Designing a nanobody against an archease domain-containing protein

Our target was an archease domain-containing protein from Chloroflexota.

Target sequence: MVRPPAFEELDHTADLALLIRGATLPELFVNAARAMFAQMTDQEPGQPAVKRRVRVTGIDVESLLVAWLNELLFLSETKREVYSGFQIHSLSARELRATVKGGPSAELDLLIKSATFHNLTVEAGPEGFQATVVLDV

Starting nanobody, numbered sequentially along the chain: EVQLVESGGGLVQAGGSLGLSCSASGLTDGPIGSGWYRQAPGKQREFVARIRRVGYTYYADTVKGRFTISRDNAKNTVYLQMNSLKPEDTAVYYCSSLGSNFERYWGQGTLVTVSS

Backbone model:
């Protein structure tokens, strides 16, 4: 008798995939960060409010986007903060500088381990930019 | 306009079971109301359960193994089956969904009271 497999391999479907859009490239980066933190918590950042400067580098726009999100995850974890405000000061082919605003967090709804390169392409079109970002949860 | 309406709350004795539902209506074709949160008197709202578009489910540690979230896409409805209820589960339960404009939509809430 043929039986169904004793277990199914669902690792590739366990990740969180987000389609992100922005009219400009900086807007795409801001919206990616906003979407990521919105998945993690329904709560506004606590007090006291904080601002943090962020600088990341990459070799292309995709690697820069991944570096951006992973730096924010690192800050969030190490400072126990969530961020809800994002301002890109400069964004070039290889470097991003930004200020992020947020505050303490108590408990997260979903833990995100990292942003990944899985099938990541930043696509430009007449309506602006889009990318599907896969987050390891 | 997105609207989420919870139902199914009530009074139940510890050890009992209760099923909640969340009906969604609005501007999108897909299901709305993809998660459940709760707020006990005097406490912050806390995450209970989430179901993603592709069907994966997530639970707070405090309810894992006792609560089950599910979805009926044909009815645009998300369910929360709550088993082995404890007095600590007493709260107003809210259905929630995150919209593409970063707005969270919330239902009005349904009260669940678990008596000891």

All the structures and binding outcomes you will meet here were computed, and none has been measured.

We began with Y56R, in the binder's CDR2, where the tyrosine rested against the target's T13. Swapped into the starting design, this change severely impaired predicted binding, and we dropped it. The variant had no reliable pose, so we can only infer that this version of the interface depended on the ring's contact.

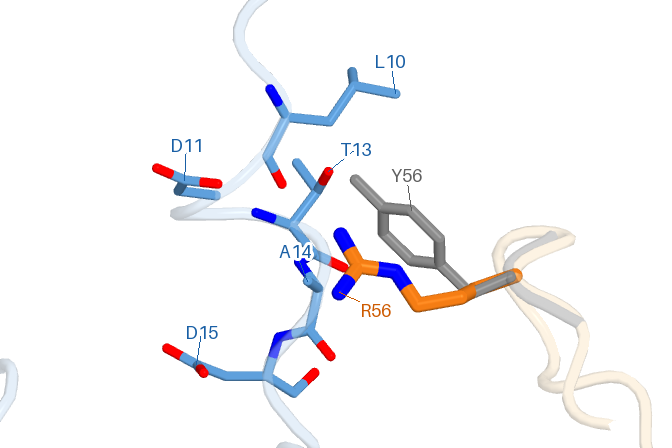
Y56R is overlaid on the earlier pose near target T13, A14 and D15, with the old side chain gray, the new one orange and target residues blue. Each close-up shows one of several predicted models, with close polar atoms joined by dashes; a bond that most other predictions lack is treated as absent in the text.

The second step paired Y56R with V54G, also in CDR2. The tyrosine touched target T13, while the valine had no consistent partner. In this variant, predicted recognition of the target was poorer, and the starting design remained the current lead. Again the pose was uncertain. Glycine can loosen a loop, but we cannot say what it did here.

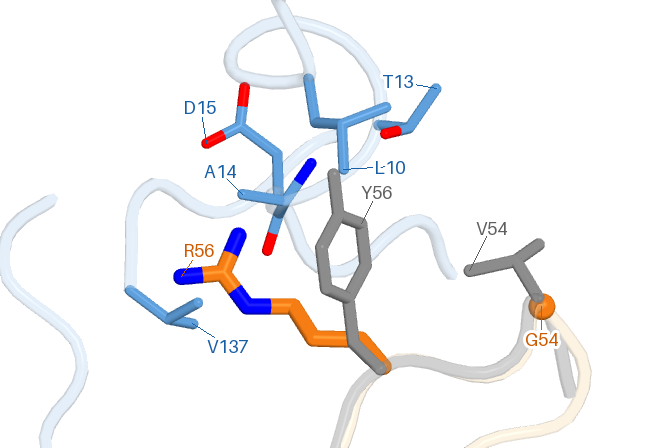
Y56R and V54G are overlaid on the earlier pose near target L10, T13, A14 and D15.

Next came R50K and V54F, both in CDR2. The arginine lay against target Q39, hydrogen-bonded to its backbone and formed a salt bridge with D109; the valine had no regular contact. Predicted affinity improved greatly, and this became the current lead. K50 kept the backbone bond and leaned on target D109 and L110, while F54 covered E9, L10 and D11. The binder's R53 also engaged target E8 and E9. The ring plausibly anchored the loop on new surface, though we cannot divide the credit between the changes.

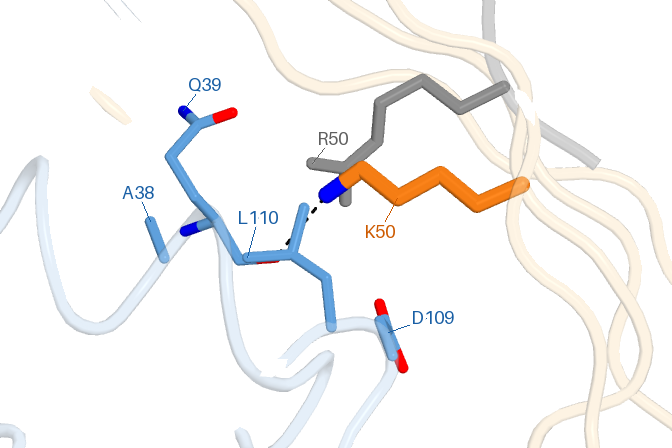
R50K is shown with target A38, Q39, D109 and L110.

Then we tried L98Y in CDR3, where the leucine sat against target F7 and A38. The change impaired predicted binding, so we kept leucine. The tyrosine only grazed target A38 and D42, and the binder's R45 lost a salt bridge to D42. A larger ring with a polar tip probably fitted this hydrophobic spot less well.

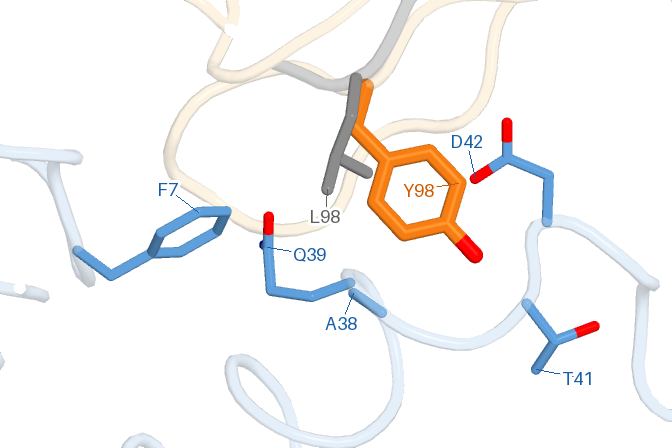
L98Y is shown with target F7, A38 and D42.

The next step was R104K, also in CDR3. The arginine lay on target D42 and hydrogen-bonded to the backbone of A38 and T41. In this variant, predicted recognition was better, and it became the current lead. The lysine bonded to the backbone of target D42 and formed a salt bridge with E44, while the binder's framework residues Y37 and R45 picked up contacts with Q43. The charge was unchanged, so the gain likely came from placing it better along this acidic loop.

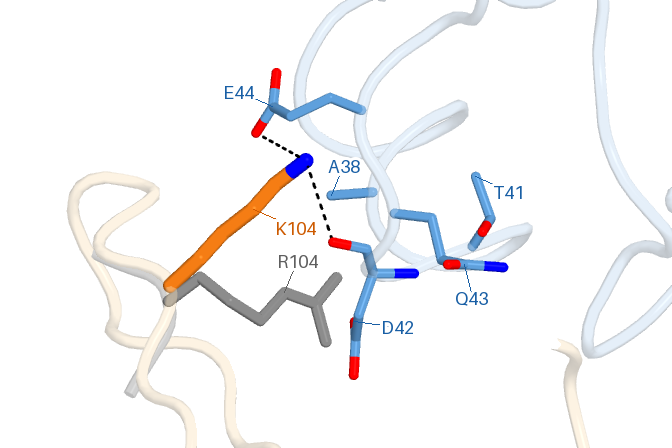
R104K is shown with target A38, T41, D42, Q43 and E44.

Back in CDR2, we tried R52Y. The arginine touched target E9 and L16, with a salt bridge to E9 and a hydrogen bond to the backbone of D15. Predicted affinity fell sharply from the current lead, and we kept arginine. No dependable pose emerged, but tyrosine cannot make that salt bridge, which suggests the long, positive side chain mattered.

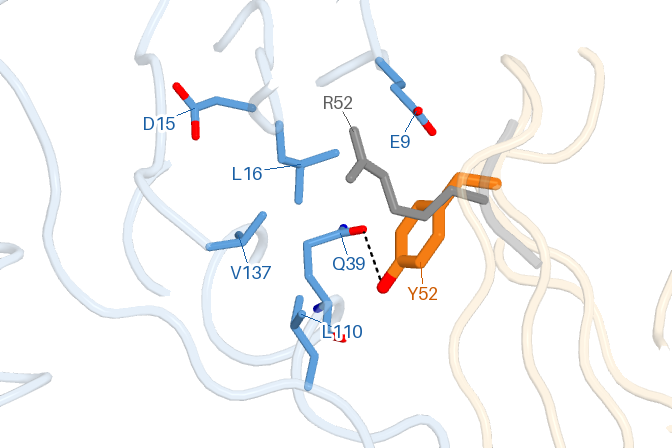
R52Y is shown with target E9, D15 and L16.

We then combined Y56R with N101W in CDR3. By now the tyrosine hydrogen-bonded to the backbone of target H12 and T13, and the asparagine touched R3 and bonded to the backbone of P4 and A6. Swapped into the current lead, the pair boosted predicted binding, and both were carried forward. R56 bonded to the backbone of target A14. W101 kept the P4 bond and spread across R3, P5, A6 and N31. That broad ring is an appealing explanation, but it was never tested alone. Notice that Y56R, costly earlier, was acceptable in these new surroundings.

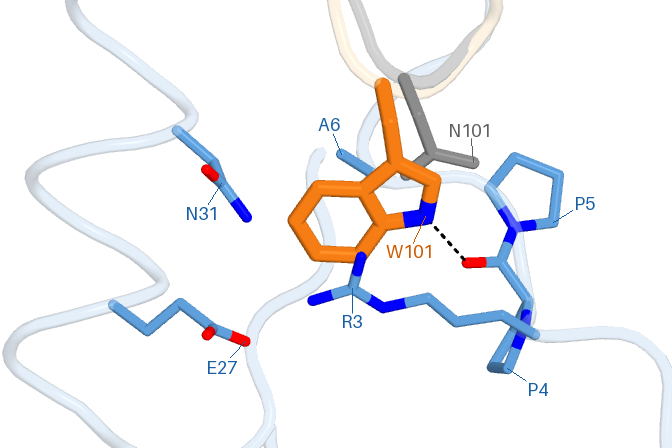
N101W is shown with target R3, P4, P5, A6 and N31.

Next door we tried F102L. The phenylalanine nestled among target A6 and F7 and the helix residues N31, R34 and A35. In this variant, predicted recognition was far poorer, so phenylalanine stayed. Leucine reached the very same residues, so the contacts alone hardly explain the loss. Presumably a flat aromatic ring filled the space more snugly.

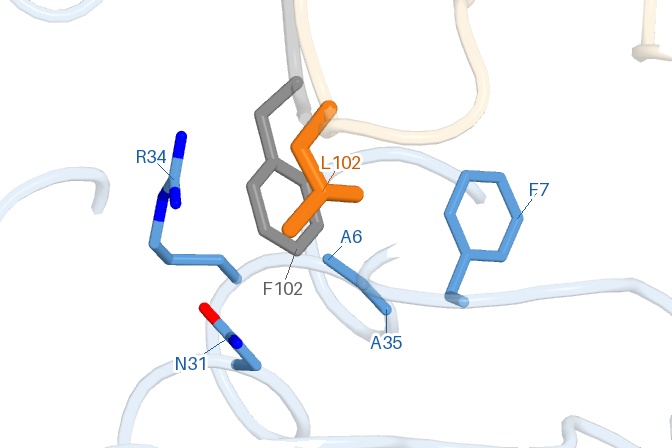
F102L is shown with target A6, F7, N31, R34 and A35.

The following step joined R52I and K104R. The arginine held target E9, L16 and the D15 backbone; the lysine held D42, Q43 and E44. Predicted affinity was greatly diminished, and we kept neither change. I52 merely brushed target E9 and L16, and R104 bonded to the T41 backbone without bridging to E44. Both probably contributed, since replacing R52 had hurt before and lysine had already outperformed arginine at 104.

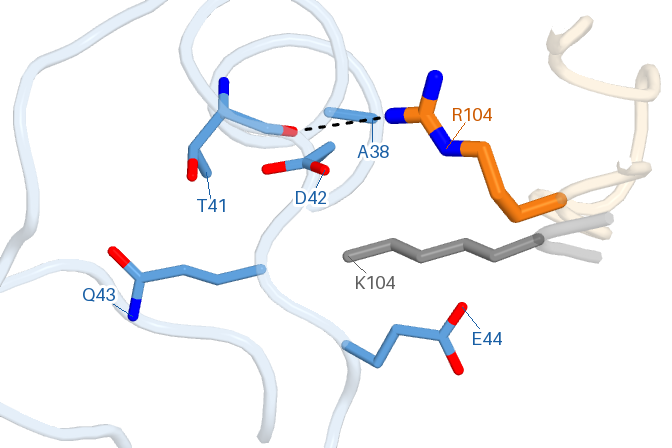
K104R is shown with target T41, D42, Q43 and E44.

Then came Y58K in CDR2, together with K104N. The tyrosine rested on target L110, and the lysine engaged the loop from D42 to E44. Together the changes severely impaired predicted binding and were set aside. The pose could not be trusted. Losing either the hydrophobic contact or the salt bridge to target E44 might have been responsible.

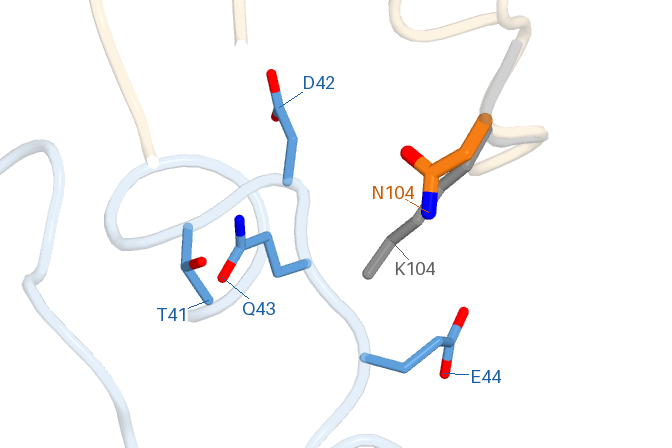
K104N is shown with target T41, D42, Q43 and E44.

We next tried F54M with S96N in CDR3. The phenylalanine covered target E9, L10 and D11, and the serine touched and hydrogen-bonded to D42. In this variant, predicted recognition was much poorer, and the current lead stood. Both replacements kept those contacts, although the binder's R45 lost its side-chain hold on target Q43, and K50 left L110. The cause is unclear: flexible methionine may be a poor substitute for a ring, or asparagine may have crowded its neighbours.

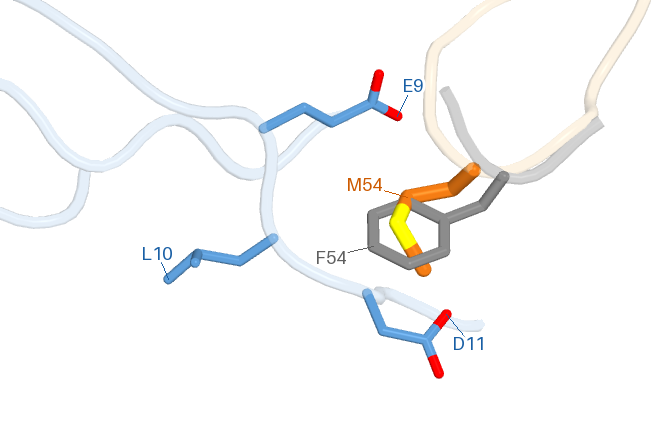
F54M is shown with target E9, L10 and D11.

Another step paired F54S with G99D in CDR3. The ring lay across target E9 to D11, while the glycine only skimmed F7. Predicted affinity dropped steeply, and we discarded both. S54 scarcely reached target E9, D99 gained no partner, and the binder's R52 let go of D15 and L16. Serine was probably too small, and an added negative charge may also have been unwelcome on this acidic surface.

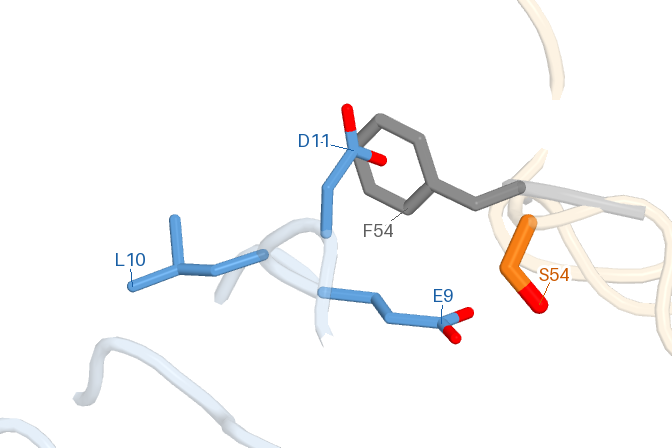
F54S is shown with target E9, L10 and D11.

We then tried I32N in CDR1 with F102K. Both original residues touched target F7, and the phenylalanine also met A6, N31, R34 and A35. Swapped into the current lead, the pair badly impaired predicted binding and was not kept. There was no convincing pose to inspect. Polar side chains likely suited this largely hydrophobic patch poorly, and lysine would have brought a like charge near target R34.

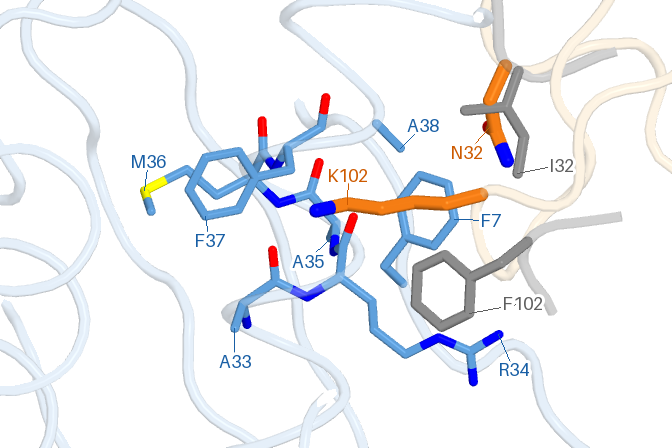
F102K and I32N are overlaid on the earlier pose near target F7, R34, A35 and A38.

Next was R53F in CDR2. The arginine lay along target E8 and E9, forming a salt bridge with E8 and hydrogen bonds to the E9 backbone. In this variant, predicted recognition was far poorer, so arginine stayed. F53 retained only the backbone-to-backbone bond with target E9. We can infer that the charged side chain was doing work that the main chain could not do alone.

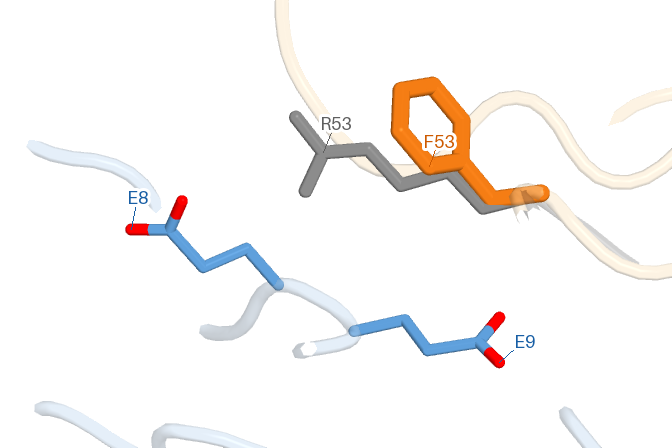
R53F is shown with target E8 and E9.

We also combined I32H with F54W. The isoleucine touched target F7, and the phenylalanine covered E9, L10 and D11. Predicted affinity was about the same, and the current lead stayed in place. H32 made no lasting contact, while W54 covered the same stretch and added a hydrogen bond to the backbone of target E9. Either both changes were tolerated, or a gain at one offset a loss at the other.

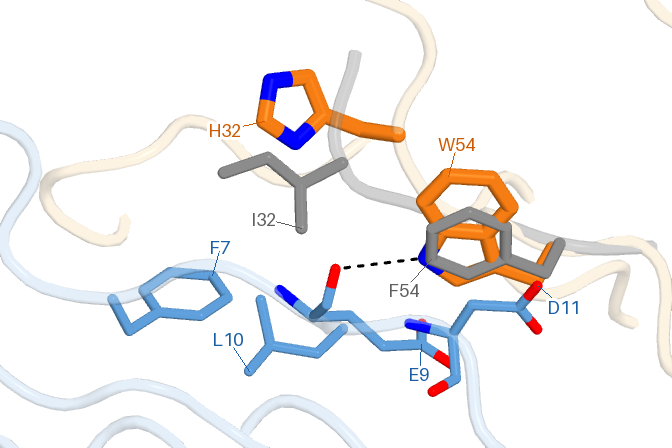
F54W and I32H are shown with target F7, E9, L10 and D11.

Then we tried K50T with W101R. The lysine touched target L110 and formed a salt bridge with D109; the tryptophan lay over R3, P5, A6 and N31 and bonded to the P4 backbone. These changes severely impaired predicted binding, and neither was kept. With no credible pose, we have only the chemistry to go on: threonine is short and uncharged, and arginine would have traded a broad ring for possible repulsion from target R3.

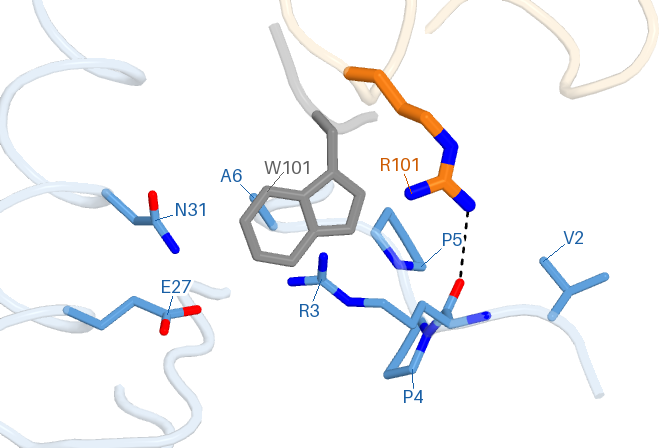
W101R is overlaid on the earlier pose near target R3, P4, P5, A6 and N31.

The best design overall therefore carried R50K, V54F, Y56R, N101W and R104K. Its predicted binding was far better than that of the starting nanobody, and its interface was modelled with confidence.

Final sequence: EVQLVESGGGLVQAGGSLGLSCSASGLTDGPIGSGWYRQAPGKQREFVAKIRRFGRTYYADTVKGRFTISRDNAKNTVYLQMNSLKPEDTAVYYCSSLGSWFEKYWGQGTLVTVSS

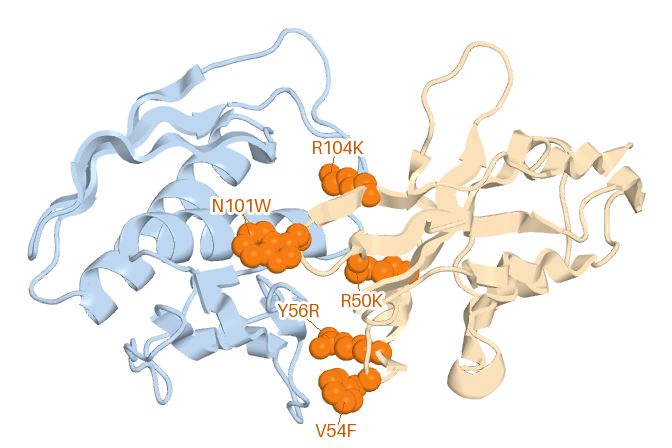
The whole final complex is shown with the target pale blue, the binder pale orange and the side chains that differ from the start as orange spheres.

So what does this target want from a binder? The predictions favored positive charges placed against its acidic residues: arginine at binder positions 52 and 53 for target E9 and E8, lysine at 104 for E44, and lysine at 50 for D109, although position 50 was never changed alone. The binder's framework residues Y37, R45, F47 and W106 added contacts around target D42, Q43 and D109.

The predictions also favored aromatic rings in particular places. The clearest case was phenylalanine at binder position 102, between target F7 and the helix. Evidence from paired changes supported phenylalanine or tryptophan at 54 over target E9 to D11, tryptophan at 101 over the N-terminal segment and, more tentatively, tyrosine at 58 against L110. At binder position 98, leucine did better than tyrosine.

By these predictions, you should avoid removing the charges that meet the acidic residues, replacing those rings with smaller or charged side chains, and assuming that lysine and arginine are interchangeable. And as Y56R showed, a change has to be judged together with the design around it.